# Reshaping a nanobody against a DjlA N-terminal domain

The target was a Bacteroidales protein containing a co-chaperone DjlA N-terminal domain. The site was largely helical, took in a short loop, and mixed hydrophobic with acidic side chains.

Target sequence: MNVILSKQEKYAIVSVLIKIMEADGIIDPHEVEFLDGVLVDLNISEQEMEIIQEYDLGQDIAIIKQLSNEKMNAAKELFIKMAKCDGYADPRELQIISSLA

Starting nanobody (VHH): QVQLQESGGGLVQPGGSLTLSCAASGYDDNILYMGWFRQAPGKENEGVAAIILFVDITTYADSVKGRFTISRDNAKDTVYLRMNSLKPEDTAIYYCASLVRDGESNRGIDYWGQGTQVTVSS

In silico complex, binder last:
């Protein structure tokens, strides 16, 4: 991700990634590896992860809908990559992503 | 280097219960994922249950959902698979598996245990 995000923007994006990962039944190790890579890139600590897990989808949507076009495009790319980690996009994952459009 | 040791397998009657354990050693804070896979004779490996260690998330295959429960102790060095209402089709070798940060930065599971046999037969 090549944009500069505020802390709240980072937290909302990661929260959505977690919700996408949870939506598809058994979690593929590739999804876990992808999420970890995003956390490293965004410098998210374990303490911050505790905060992020408290975000609900409504809070996530409110923050993400206010992103600039550049930030929104970058976030959507991450959400789609997560949904396609195993080569299959579950309808529940797609529904989450569409609610952010 | 992570080493995984399974235990708790055995012979049980249909409807019975077993709890499998997976003790991890040689690790530090870089284990991301611990899970259970199984392989029945003549079949492919399939994922059974997994726990994501840096978030509070567990996941299950549809065939075991509601019957199996994965958990870990607070020290994050042992993962358990509680198997209830066992059926003959649950007969398999069960393998503990882990994914680590800084493993082979490619795909899939980095470490496997040696396996523990579960046999469900009357």
């Amino acid at each position: 991700m090549n944009v500069i995000l505020s802390k709240q923007e980072k937290y909302a994006i990661v929260s959505v990634l977690i919700k996408i990962m949870e939506a598809d039944g058994i979690i593929d190790p590739h999804e876990v590896e992808f999420l970890d890579g995003v956390l490293v890139d965004l410098n998210i600590s374990e303490q911050e992860m505790e905060i992020i897990q408290e975000y609900d989808l409504g809070q996530d949507i409110a923050i993400i809908k206010q992103l600039s076009n550049e930030k929104m495009n970058a976030a959507k790319e991450l959400f789609i990559k997560m949904a396609k980690c195993d080569g299959y996009a579950d309808p529940r994952e797609l529904q989450i992503i569409s609610s952010l459009a | 280097q992570v080493q995984l040791q399974e235990s708790g397998g055995g012979l049980v009657q249909p409807g019975g219960s077993l709890t499998l354990s997976c003790a991890a050693s040689g690790y530090d804070d870089n284990i991301l994922y611990m899970g259970w896979f199984r392989q029945a004779p003549g079949k492919e490996n399939e994922g059974v249950a997994a726990i994501i260690l840096f978030v509070d998330i567990t996941t299950y295959a549809d065939s075991v959902k509601g019957r199996f429960t994965i958990s870990r102790d607070n020290a994050k060095d042992t993962v358990y698979l509680r198997m209830n209402s066992l059926k003959p089709e649950d007969t398999a070798i069960y393998y503990c598996a882990s994914l680590v940060r800084d493993g082979e930065s490619n795909r899939g599971i980095d470490y496997w245990g040696q396996g523990t046999q579960v046999t469900v037969s009357s």

Nothing was tested at the bench; all structures and effects on binding were computed. Residues are numbered sequentially along each chain, not by an antibody scheme. Every change was made in the binder, on the best sequence so far, called the working design.

## Candidate 1

The first candidate carried p.Thr59Asp + p.Arg107Ser. In CDR2, Thr59 packed against target Ile26 and Ile27 and hydrogen-bonded to the backbone of Gly25 and Ile27, while CDR3 Arg107 grazed target His30 and Glu33.

The pair weakened the predicted association. Asp59 held only target Ile27, Ser107 merely brushed His30, and packing on Glu22 and Asp36 was lost. A more negative binder may suit this acidic surface poorly, though neither change was tested alone.

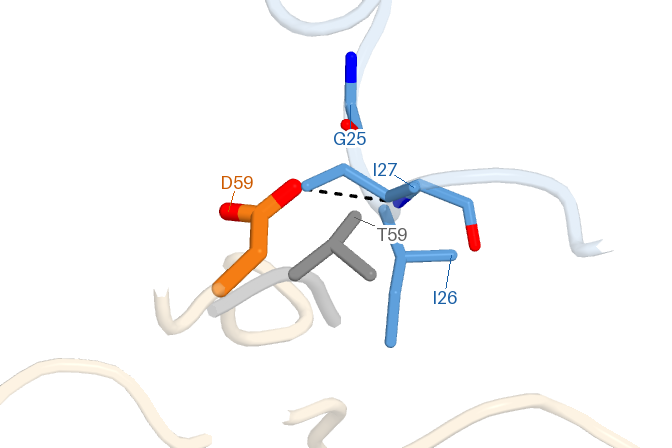
The p.Thr59Asp change beside target Gly25, Ile26 and Ile27, with the old side chain gray, the new one orange and target residues blue. Dashes in these pictures mark polar contacts in a single prediction; the text follows the consensus of the predictions, so the two can differ.

## Candidate 2

Next came p.Arg101Tyr + p.Gly108Ala, both in CDR3. Arg101 packed on target Asp36 and formed a salt bridge with it; Gly108 lay lightly against target Pro29, His30 and Glu33.

With both changes, predicted affinity fell steeply, and no reliable complex emerged. Losing the salt bridge was a plausible cause, but the added methyl at 108 could also have contributed.

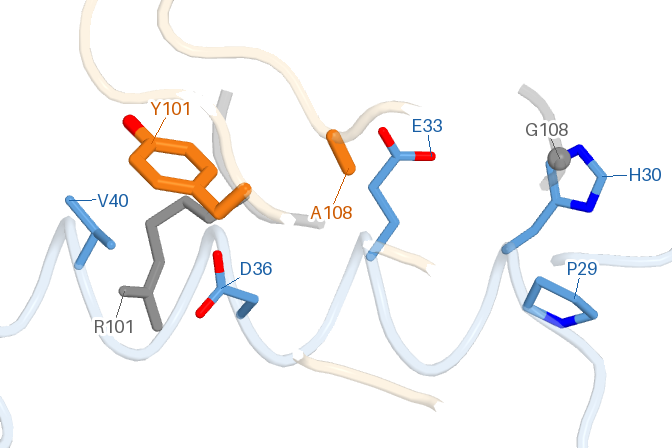
The p.Arg101Tyr + p.Gly108Ala variant laid onto the earlier pose, with target Pro29, His30, Glu33, Asp36 and Val40.

## Candidate 3

The change p.Asn106Asp altered a CDR3 residue with no consistent target contact.

Modelled binding moved neither clearly up nor down, and the change was not kept. Asp106 just reached target His30, and binder Thr59 lost its hydrogen bond to target Ile27. Position 106 seemed too peripheral to matter much.

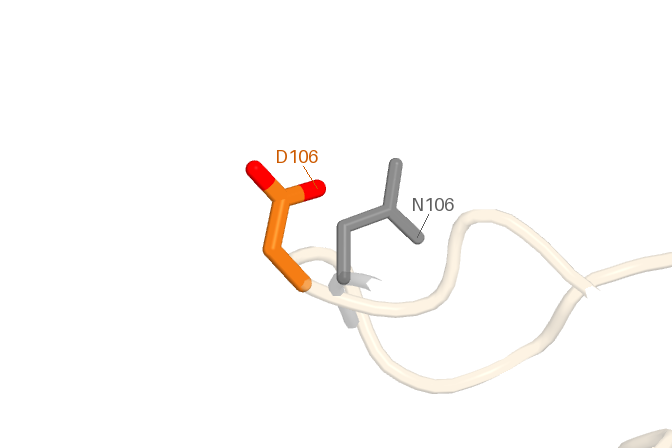
The p.Asn106Asp change, with no target residue close enough to draw.

## Candidate 4

With p.Phe54Trp, a larger ring replaced the CDR2 phenylalanine resting on target Val32, Leu35, Asp36 and Leu39.

The model estimated that binding was greatly diminished, and it could not place the binder with confidence. The indole was probably too bulky for this mostly aliphatic patch.

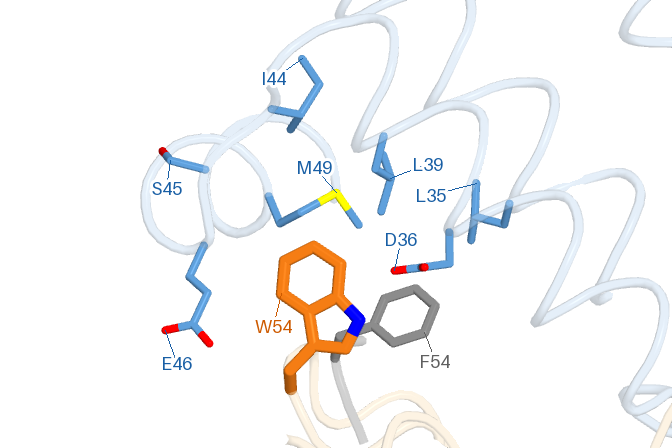
The p.Phe54Trp change near target Leu35, Asp36, Leu39, Glu46 and Met49.

## Candidate 5

In CDR3, p.Leu99Gly removed a side chain that packed against target Pro29, Val32 and Glu33.

This binder badly underperformed the working design in the prediction, with no dependable docking. Glycine presumably left a hydrophobic gap and may have loosened the loop.

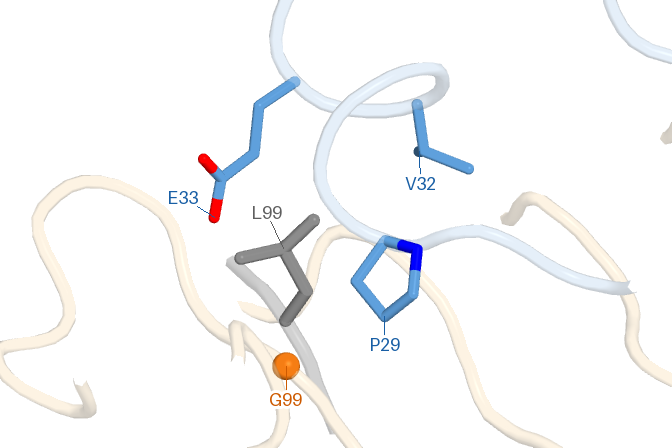
The p.Leu99Gly change beside target Pro29, Val32 and Glu33.

## Candidate 6

The change p.Gly108Val put a branched side chain where CDR3 skimmed target Pro29, His30 and Glu33.

The computed association weakened. Val108 packed on target Glu33, but binder Leu99, Arg101 and Ile109 lost their packing on target Glu33, Asp36 and Pro29, respectively. The extra bulk apparently displaced its neighbors.

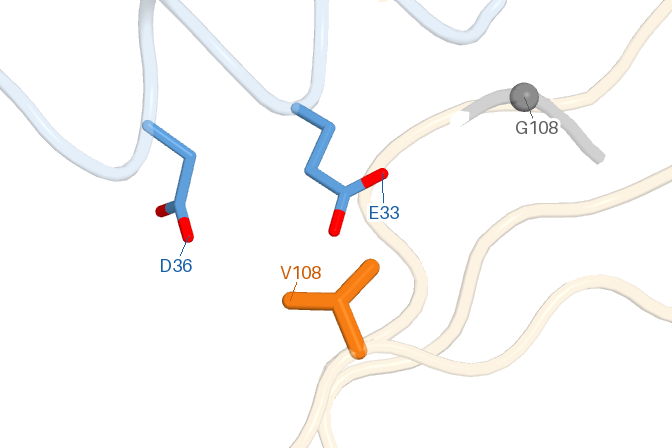
The p.Gly108Val change with target Glu33 and Asp36, the old binder laid onto the new pose.

## Candidate 7

Here p.Phe54Tyr added a hydroxyl to the ring lying on target Val32, Leu35, Asp36 and Leu39.

Predicted affinity fell. Tyr54 kept target Asp36 and Leu39 but left Val32 and Leu35, suggesting that the longer, more polar side chain could not settle into the patch.

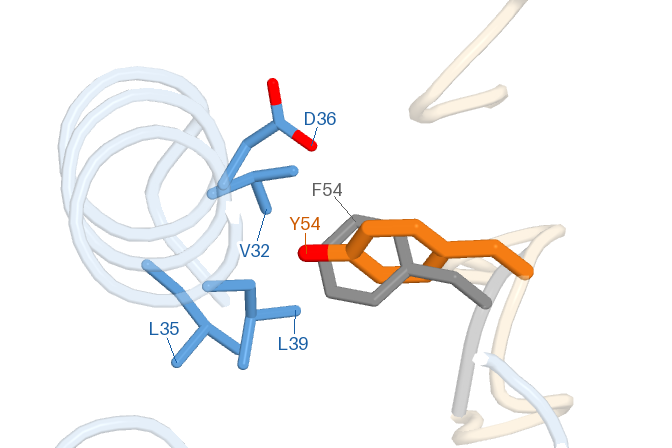
The p.Phe54Tyr change against target Val32, Leu35, Asp36 and Leu39.

## Candidate 8

This candidate combined p.Leu32Trp + p.Ile57Asn. CDR1 Leu32 packed on target Asp36, and CDR2 Ile57 on target Glu22.

Modelled binding moved sharply downward, leaving no trustworthy pose. Crowding at 32 or lost packing at 57 could have been responsible; the pair did not distinguish them.

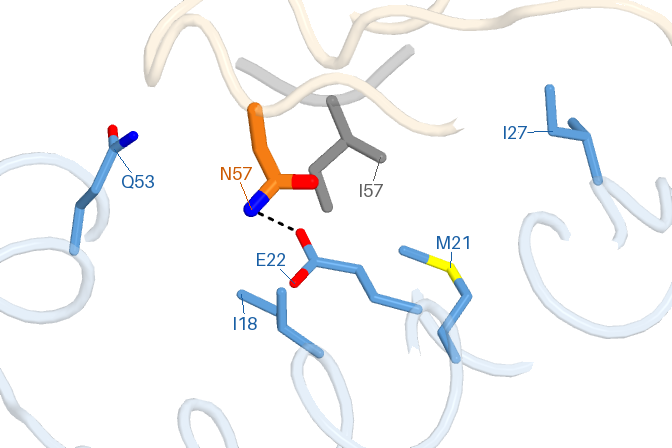
The p.Ile57Asn change near target Ile18, Met21, Glu22, Ile27 and Gln53.

## Candidate 9

The change p.Val55Phe enlarged the CDR2 residue touching target Met49.

The model estimated a severe loss of binding and found no convincing arrangement. A rigid aromatic ring was likely more than this spot could accommodate.

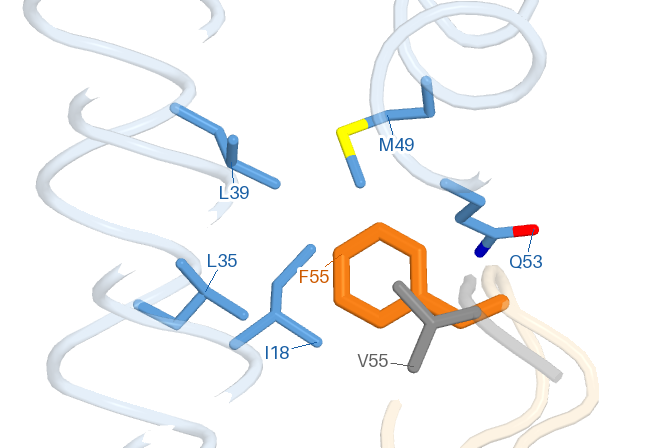
The p.Val55Phe change among target Ile18, Leu35, Leu39, Met49 and Gln53.

## Candidate 10

In CDR1, p.Leu32Ile moved the branch point of the side chain packed on target Asp36.

This binder far outperformed the working design in the prediction and replaced it. Ile32 still touched target Asp36, binder framework Phe37 gained target Pro29, and binder Thr59 lost its hydrogen bond to target Gly25. These small shifts did not explain so large a gain; β-branching may have favored a better loop conformation.

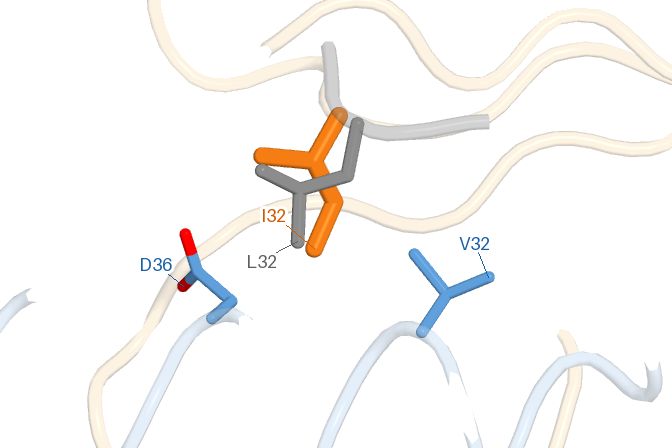
The p.Leu32Ile change beside target Val32 and Asp36.

## Candidate 11

Next was p.Phe54Trp + p.Gly108Pro. Phe54 still covered target Val32, Leu35, Asp36 and Leu39, and the Gly108 backbone now hydrogen-bonded to target His30.

The predicted association weakened drastically, without a credible complex. Tryptophan had done similar damage alone, so proline's share was unknown, although it would constrain the backbone and remove an amide hydrogen.

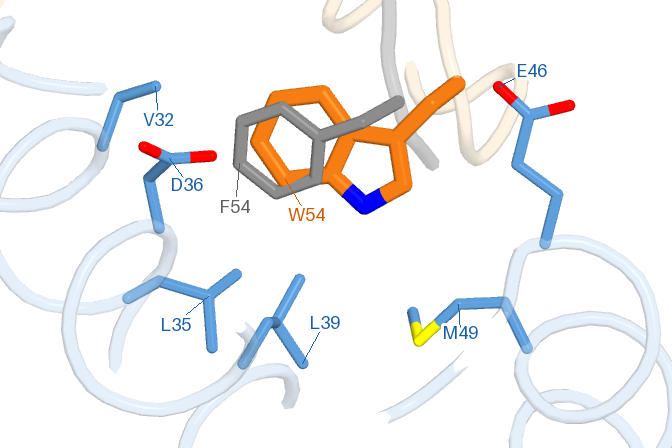
The p.Phe54Trp change near target Val32, Leu35, Asp36, Leu39, Glu46 and Met49.

## Candidate 12

The change p.Leu99Gln placed an amide where leucine contacted target Pro29, Val32 and Glu33.

Expected affinity dropped a long way. Gln99 packed on target Pro29 and hydrogen-bonded to its backbone, but gave up Val32 and Glu33. Binder Ile32 and Phe37 lost their packing, and binder Thr59 switched its hydrogen bond from target Ile27 to Gly25. Together with glycine, this suggested that position 99 needed hydrophobic bulk.

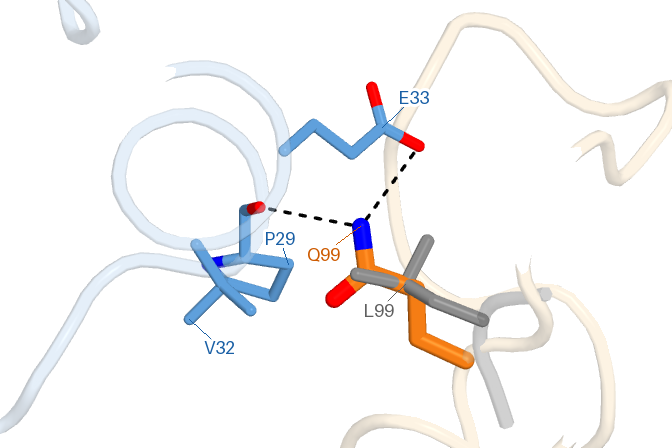
The p.Leu99Gln change beside target Pro29, Val32 and Glu33.

## Candidate 13

Both changes in p.Phe54Ile + p.Ile57Arg lay in CDR2. Phe54 sat on target Val32, Leu35, Asp36 and Leu39, while Ile57 now only grazed target Ile18, Met21, Glu22, Ile27 and Gln53.

Modelled binding moved upward, and both changes were carried forward. Ile54 retained the phenylalanine's contacts. Arg57 packed on target Glu22, formed a salt bridge with it and hydrogen-bonded to Gln53. Binder Ile32 gained target Val32, and binder Val55 traded target Met49 for Ile18. A closer fit and complementary charge were both plausible reasons, but could not be separated.

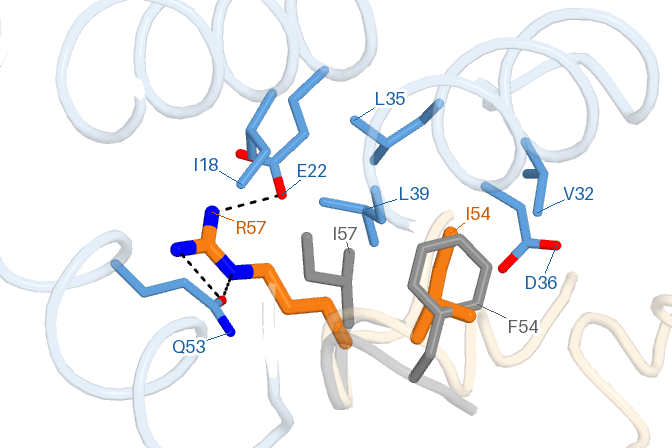
The p.Phe54Ile + p.Ile57Arg changes with target Ile18, Glu22, Val32, Leu35, Asp36, Leu39 and Gln53.

## Candidate 14

With p.Val55Ile, one carbon was added to a residue that packed on target Ile18 and Gln53 and hydrogen-bonded to Gln53 through its backbone.

The model estimated that this boosted binding, and it joined the working design. The contacts stayed the same, so they gave no direct explanation. Isoleucine perhaps filled the space better without the bulk of phenylalanine.

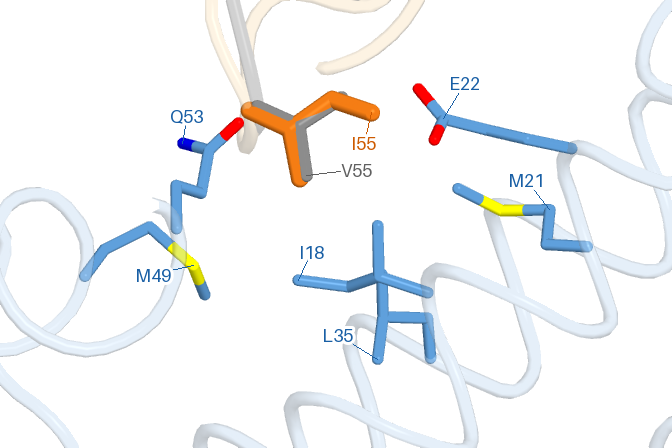
The p.Val55Ile change among target Ile18, Met21, Glu22, Leu35, Met49 and Gln53.

## Candidate 15

The change p.Arg57Tyr replaced the arginine that paired with target Glu22 and hydrogen-bonded to Gln53.

This binder underperformed the working design in the calculation. Tyr57 packed on target Glu22 and Ile27 but made neither polar interaction. Binder Ile55 reached target Met21 and binder Thr59 regained its bond to target Gly25, apparently without compensating. This supported a role for arginine's charge and hydrogen bonding.

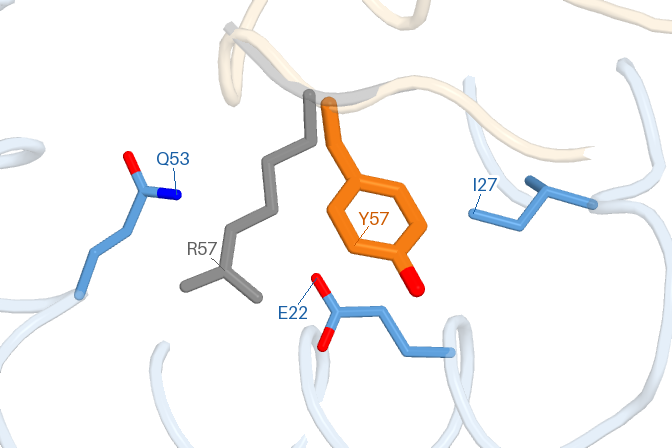
The p.Arg57Tyr change beside target Glu22, Ile27 and Gln53.

## Candidate 16

In CDR1, p.Asn30Arg introduced a positive charge at a position with no stable target contact.

The predicted association was essentially unaltered, and the change was left behind. Arg30 found no lasting partner, although binder Ile55 picked up target Met49. Added charge seemed of little use without an acid to pair with.

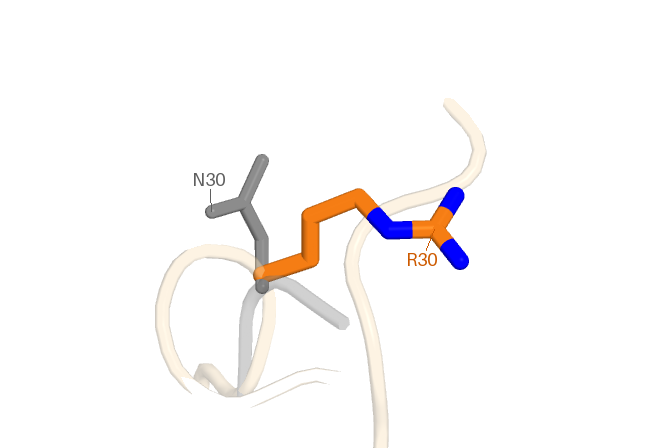
The p.Asn30Arg change, with no target residue near enough to show.

## What the predictions favored

The best design was candidate 14, carrying p.Leu32Ile + p.Phe54Ile + p.Val55Ile + p.Ile57Arg. It was predicted to bind far better than the start, with a confidently modelled interface.

Final sequence: QVQLQESGGGLVQPGGSLTLSCAASGYDDNIIYMGWFRQAPGKENEGVAAIILIIDRTTYADSVKGRFTISRDNAKDTVYLRMNSLKPEDTAIYYCASLVRDGESNRGIDYWGQGTQVTVSS

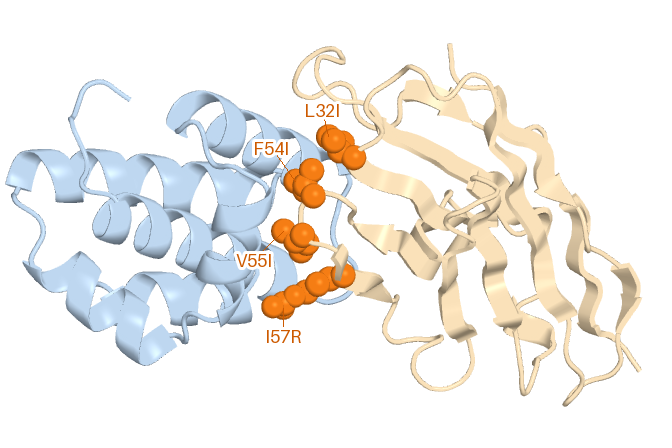
The final complex, with the target pale blue, the binder pale orange and side chains differing from the start as orange spheres.

The predictions favored branched aliphatic side chains at the center: binder Ile32 on target Val32 and Asp36, Ile54 on the patch from Val32 to Leu39, Ile55 on Ile18 and Gln53, and Leu99 on Pro29, Val32 and Glu33. Binder Tyr33, Phe37, Ile52 and Ile109 completed the packing around target Ile27, Pro29 and Val32, but were never varied.

Polar residues fitted where they had specific partners: binder Arg57 with target Glu22 and Gln53, Arg101 with Asp36, and Thr59 with the Ile27 backbone. The latter two positions were changed only in pairs, so their importance was less certain.

The predictions disfavored tryptophan or tyrosine at binder position 54, phenylalanine at 55, tyrosine at 57, glycine or glutamine at 99, and valine in place of Gly108. Charges added at the peripheral positions 30 and 106 brought no predicted benefit.